An arginine on a loop is the most distinctive residue of this site, holding a positive charge beside a largely hydrophobic patch. It belongs to our target, a recombinase from an Actinomycetota bacterium, of which we may be seeing just one domain.

Here is the target sequence: MDPRARNDQLSFEGRHVRPGHKRCPRCTGIKPLADFVRNRSRPDGHGTYCLPCNAARNREYVQRKHGGYSHYRLMQKYGIGRSGVDAMIEVQGGLCPICEKRPAVHVDHDHRTGRVREILCELCNGTLGAFRDDPAIIAKAITYLEAHRATD

And here is the starting minibinder, 70 residues long: MLTLEEKIERLRELVDAADSPRIAREYEYHMAVVRHIARGGDPQSQRDAEQTFEFFSGQIRDLIRAEAAQ

In silico complex, binder last:
Amino acid sequence: MDPRARNDQLSFEGRHVRPGHKRCPRCTGIKPLADFVRNRSRPDGHGTYCLPCNAARNREYVQRKHGGYSHYRLMQKYGIGRSGVDAMIEVQGGLCPICEKRPAVHVDHDHRTGRVREILCELCNGTLGAFRDDPAIIAKAITYLEAHRATD
Amino acid sequence: MLTLEEKIERLRELVDAADSPRIAREYEYHMAVVRHIARGGDPQSQRDAEQTFEFFSGQIRDLIRAEAAQ
Repeated sequence: MDPRARNDQLSFEGRHVRPGHKRCPRCTGIKPLADFVRNRSRPDGHGTYCLPCNAARNREYVQRKHGGYSHYRLMQKYGIGRSGVDAMIEVQGGLCPICEKRPAVHVDHDHRTGRVREILCELCNGTLGAFRDDPAIIAKAITYLEAHRATD
Repeated sequence: MLTLEEKIERLRELVDAADSPRIAREYEYHMAVVRHIARGGDPQSQRDAEQTFEFFSGQIRDLIRAEAAQ
């Protein structure tokens, strides 16, 4: 039995989830699928948490990853405080601005100048590093993919 | 003494004069962050928003100077 294929079968007495809706396990709210993080690997195309709860989880993850740093340490490391990082994550809807799917967890900055950019997921952050943060290399990768793309 | 919103609008004048889509995009994102912090409404949120504004304003002014020097 594939548990993912039976998500709406987890309803309990008086709490059945209507078609096209999903319960967020963090806030317990039943919401339309559009209010959930997109995830193509799931049978319903959406992740476990609603967008607001996903943003909250990502803020908590960022705090834990940076060792629960005080406002002062965050200012020293990234040049902005915890309220700034939290606000950036909120403005982004909790999502990486590149892939628009994975959680925003990594403060991104220009390593030459120290300029703070946005909050990326770990995958996109690592991918920029693999391309040496160089738009010219990334453009060549786009050209390569386009040259080998099947129509639609 | 300028309010936070007046400071944001004055920075916008410099951004508009720079006529750079890159700088305009950075301004819009960072000022949205500043305004989000300010919506907390309490004195600490206001202080945090002011501090965050000064930080991003500095970054934006640096970009303006860098593009003007090219």

The binder meets the target with two helices. From its helix 2, Y29, A32, V33, H36 and I37 lie along the target's helical stretch from S83 to Q92. From helix 3, F55 and F56 cover target I80, while Q59 and L63 reach that arginine, R115. Every target residue we discuss is numbered above 70, so lower numbers always mean the binder.

The structures and changes in binding you will meet are all computed, with none measured. Each design is made from the best one so far, the reference, and compared with it.

## Design 1: Y29T + F56A

We begin with Y29T + F56A, a large predicted loss. In the reference, Y29 rests against target M88, V91, Q92 and E118 and hydrogen-bonds to Q92, while F56 touches I80 and M88. With both rings gone, the model cannot place the binder reliably. Lost hydrophobic surface is the likely cause, though we cannot divide the blame.

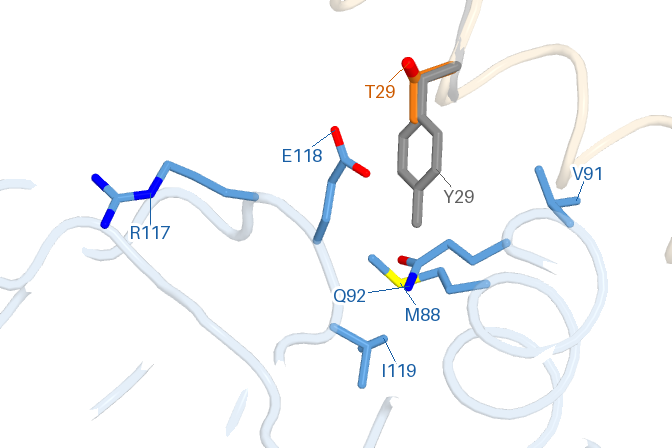
Y29T is laid onto the earlier pose near target M88, V91, Q92 and E118, with the old side chain gray, the new one orange and target residues blue. The close-ups each come from a single predicted structure, whose polar contacts are dashed; the description keeps to bonds found in a majority of the models.

## Design 2: Q51W + Q59Y

Q51W + Q59Y is expected to hurt. Q51 only grazes target H71 and M75, and tryptophan settles against M75 and G79. Tyrosine at 59 stays beside R115 but gives up glutamine's hydrogen bond to the V116 backbone, and binder E26 loses its salt bridge to R115. Those polar losses may outweigh the added surface.

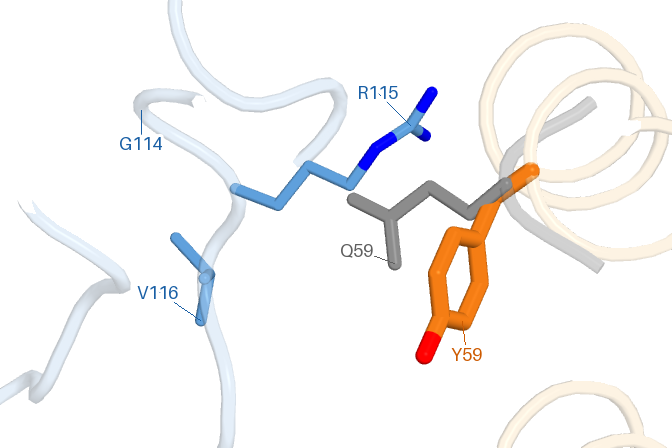
Q59Y is shown with target G114, R115 and V116.

## Design 3: Y29F + L63F

Y29F + L63F is predicted to be neutral, so the reference stays. Phenylalanine at 29 keeps tyrosine's neighbours without the hydrogen bond to Q92, and F63 leans on R115 as leucine does. This suggests that the ring at 29 matters more than its hydroxyl.

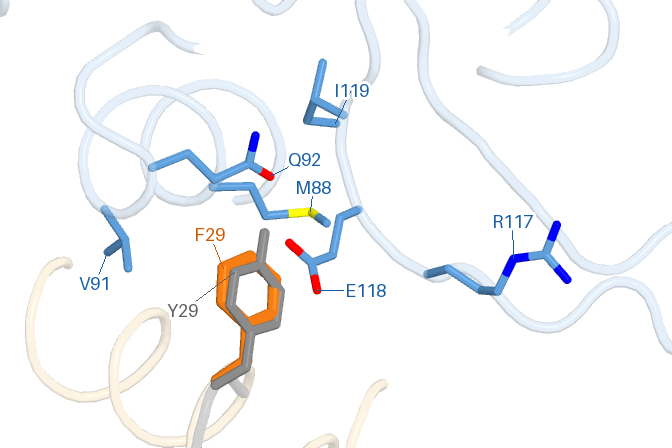
Y29F is shown among target M88, V91, Q92 and E118.

## Design 4: Q59V + L63E

With Q59V + L63E, the binder is far less likely to bind, by the model. Both original residues touch R115, and Q59 also bonds to the V116 backbone, which a valine side chain cannot do. No trustworthy pose emerges, so we cannot inspect the new contacts or say which substitution is responsible.

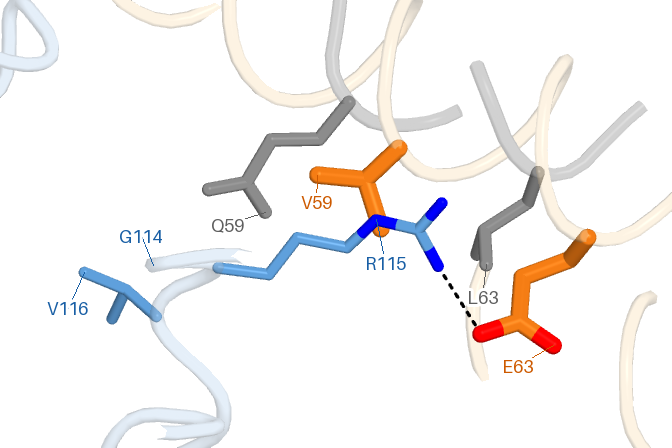
Q59V + L63E is shown beside target G114, R115 and V116.

## Design 5: F55Y

For F55Y alone, the predicted effect is negative. F55 lies against target G79, I80 and V116. Tyrosine instead contacts Y78 and I80 and hydrogen-bonds to the V116 backbone, while binder Q59 loses its packing with V116, and L63 with R115. Accommodating the hydroxyl apparently costs more than the new bond returns.

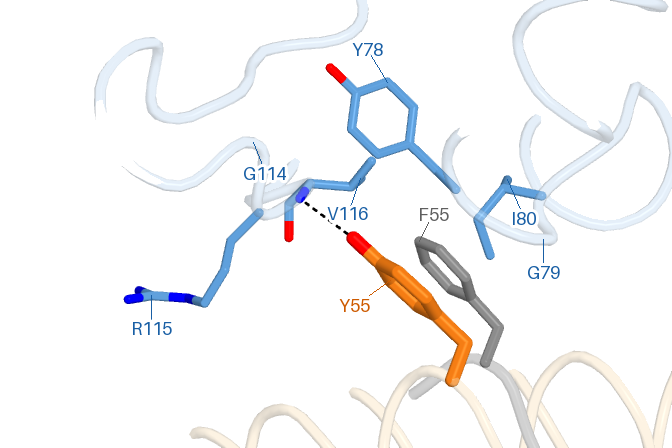
F55Y is shown with target Y78, G79, I80 and V116.

## Design 6: F55V

At the same position, F55V is a predicted gain and becomes the reference. Valine keeps the contacts with G79 and I80 and lets go of V116. The contacts alone do not explain the gain, but a compact hydrophobic side chain may sit more comfortably against these loops than either ring.

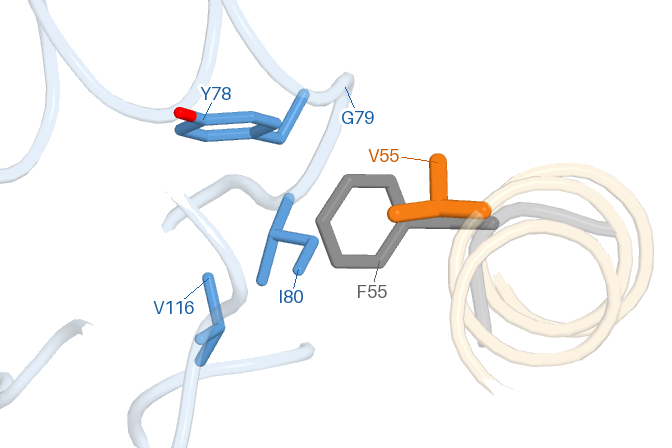
F55V is shown with target Y78, G79, I80 and V116.

## Design 7: L63E + A66E

L63E + A66E is predicted to be beneficial, and we carry both forward. Glutamate at 63 preserves leucine's contact with R115. At 66, where alanine makes no lasting contact, glutamate forms a salt bridge to that arginine. Binder R22 also no longer holds its positive charge near R115. Better charge matching probably explains the pair's gain, and in hindsight Q59V is the likelier culprit in design 4.

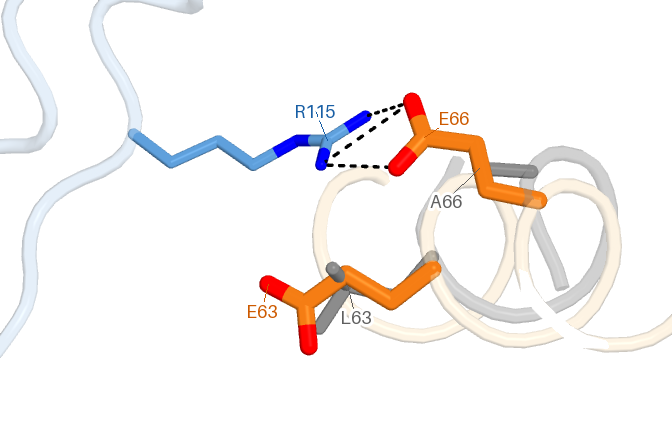
L63E + A66E is shown with target R115.

## Design 8: Q51D + F56Y

Q51D + F56Y is expected to hurt badly. In this reference Q51 touches target M75, whereas the shorter aspartate finds no steady partner. F56 contacts I80 and V116, and tyrosine keeps only I80. Both positions give up packing, so either could contribute.

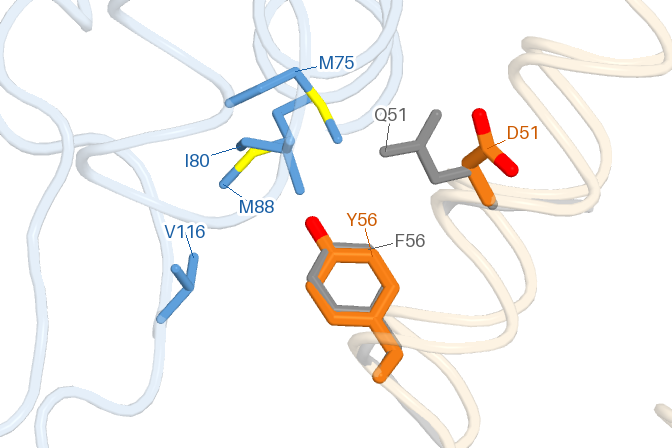
Q51D + F56Y is shown with target M75, I80, M88 and V116.

## Design 9: V33Q

V33Q is predicted to be strongly deleterious. Valine nestles among target A87, M88 and V91, and with glutamine the model finds no convincing arrangement of the complex. A longer, polar side chain presumably fits poorly on this nonpolar surface, where its amide would lack partners.

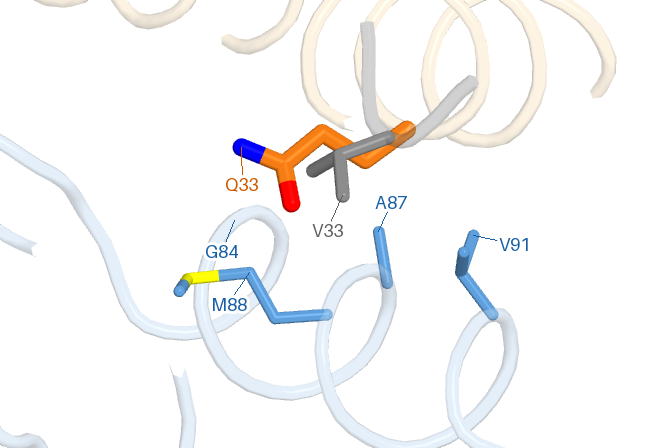
V33Q is shown facing target G84, A87, M88 and V91.

## Design 10: Y29F

On its own, Y29F leaves predicted binding about the same, and we keep tyrosine. The ring still meets M88, V91, Q92 and E118, and only the hydrogen bond to Q92 disappears. As design 3 suggests, that bond seems dispensable.

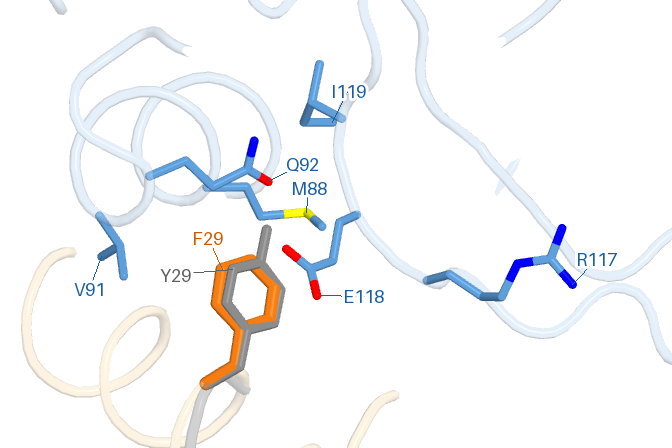
Y29F is shown beside target M88, V91, Q92 and E118.

## Design 11: T52F + D62Y

T52F + D62Y brings a large predicted loss. T52 merely brushes I80, while phenylalanine reaches I80, G84 and M88. However, binder A32 loses V91, and I37 loses S83 and G84, as though the ring wedges helix 2 away. Tyrosine at 62 forfeits aspartate's salt bridge to R115, although E26 gains one. Crowding, lost charge or both may be at work.

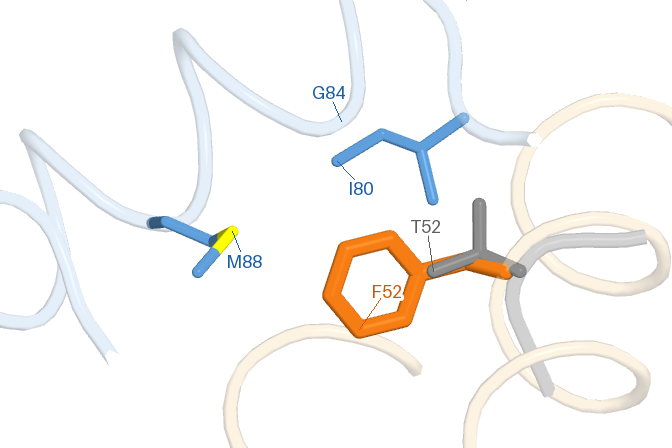
T52F is shown with target I80, G84 and M88.

## Design 12: Y29F + E66L

The predicted effect of Y29F + E66L is negative. F29 again keeps the packing without the hydrogen bond, while leucine at 66 replaces a salt bridge with a glancing touch on R115. Elsewhere, binder H36 gains V91 and I37 loses G84. Since Y29F alone is neutral, the missing charge at 66 is the likely cause.

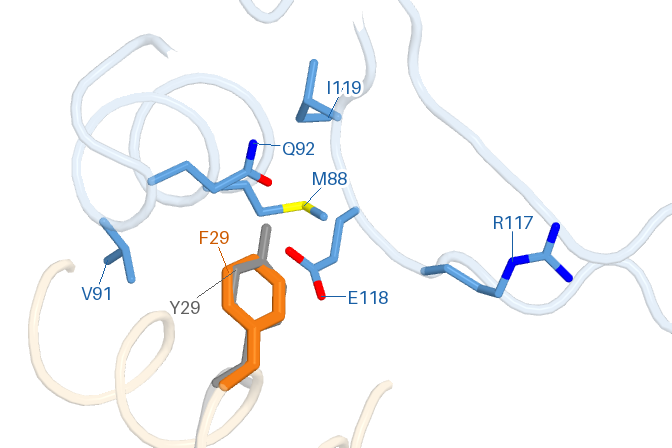
Y29F is shown with target M88, V91, Q92 and E118.

## Design 13: F56V + E63W

By the model, F56V + E63W makes binding much less likely. In the reference, F56 lies against I80 and V116, and E63 against R115; the new design has no dependable pose. Shrinking 56 could leave a gap, and tryptophan at 63 trades negative charge for bulk, but we cannot separate the two.

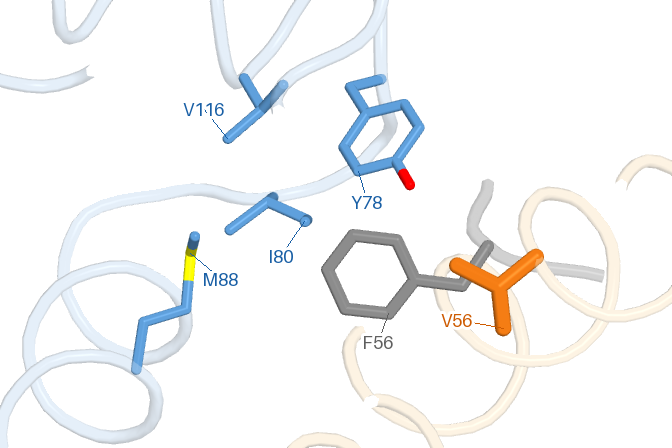
F56V is shown with target Y78, I80, M88 and V116.

## Design 14: H36W + E66P

H36W + E66P is predicted to be deleterious. Tryptophan touches target A87 and E90, just as histidine does. Proline drops the salt bridge from 66 to R115 and, lacking a backbone amide hydrogen, may disturb helix 3. That fits design 12, although bulk at 36 could also cost something.

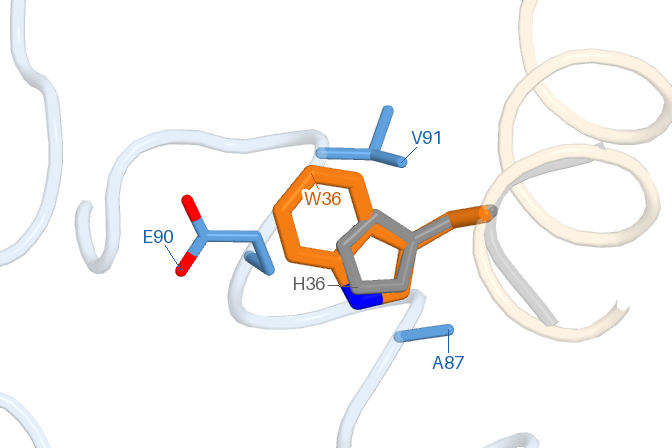
H36W is shown beside target A87, E90 and V91.

## Design 15: H36T

H36T is expected to help, and this design becomes the reference. Threonine keeps histidine's contacts with A87 and E90, while binder F56 loses touch with I80. A smaller side chain may fit the target helix more easily, but the contacts offer no clear explanation.

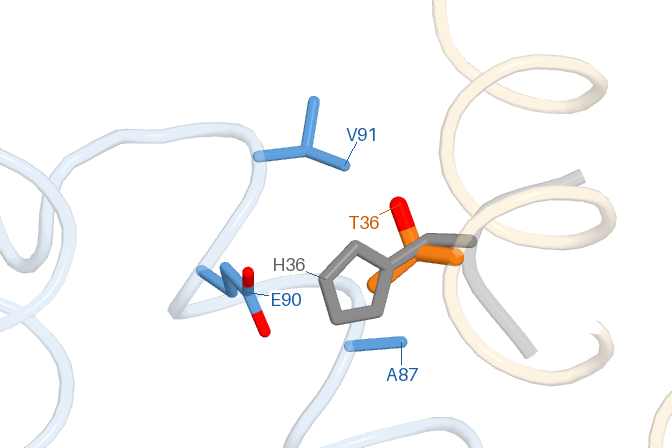
H36T is shown beside target A87, E90 and V91.

## Design 16: F56Y

F56Y, now by itself, gives a predicted loss. Phenylalanine here contacts V116, and tyrosine contacts I80 instead. The hydroxyl gains no hydrogen bond to the target and may be unwelcome in these hydrophobic surroundings. It probably accounts for part of the loss in design 8.

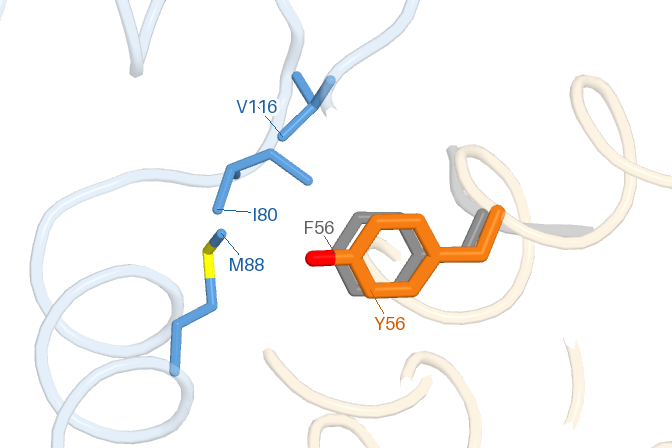
F56Y is shown with target I80, M88 and V116.

## Design 17: D48N

D48N is predicted to be neutral and is not kept. Asparagine retains aspartate's hydrogen bond to target S83 and adds some packing against it. The charge seems unimportant here, since either side chain can partner a serine hydroxyl.

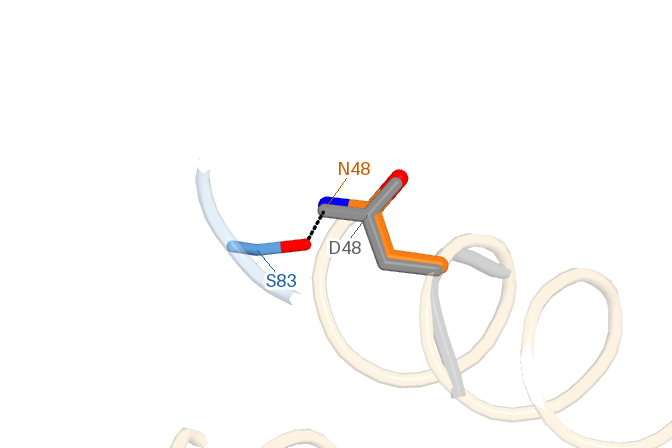
D48N is shown with target S83.

## What the target wants

The best design overall carries H36T + F55V + L63E + A66E. By the model it is far more likely to bind than the start, and its interface is predicted with confidence.

Here is its sequence: MLTLEEKIERLRELVDAADSPRIAREYEYHMAVVRTIARGGDPQSQRDAEQTFEVFSGQIRDEIREEAAQ

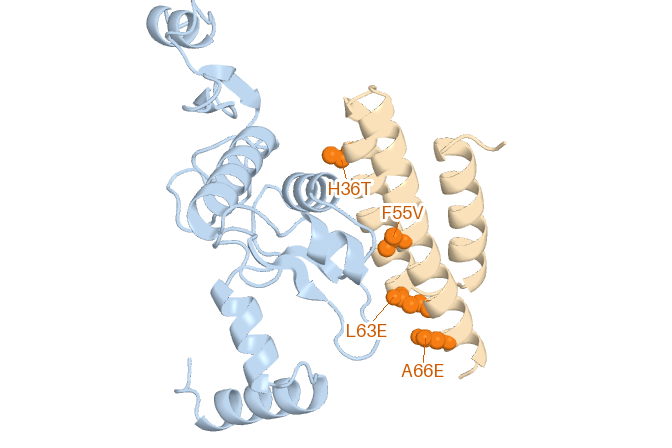
The whole final complex has the target in pale blue, the binder in pale orange and the side chains that differ from the start as orange spheres.

The predictions favor a hydrophobic centre: an aromatic ring at binder position 29, with or without its hydroxyl, and valine at 33, both against target M88 and V91. A32 and I37 extend that surface, and threonine is preferred to histidine at 36. On helix 3, they favor compact valine at 55 against G79 and I80, and phenylalanine at 56 beside V116.

Around that centre, they favor matched polar partners: aspartate or asparagine at 48 for S83, glutamine at 59 for the V116 backbone, and acidic residues for R115, which forms salt bridges with D62, E63 and E66 in the final model. There, binder R25 and R39 also pair with target E118 and E90, respectively.

The predictions argue against glutamine at 33, tyrosine at 55 or 56, and giving up the charge at 66. Less certainly, because the evidence comes from paired substitutions, they discourage shrinking 29 or 56, replacing Q59 or D62, and adding bulk at 52.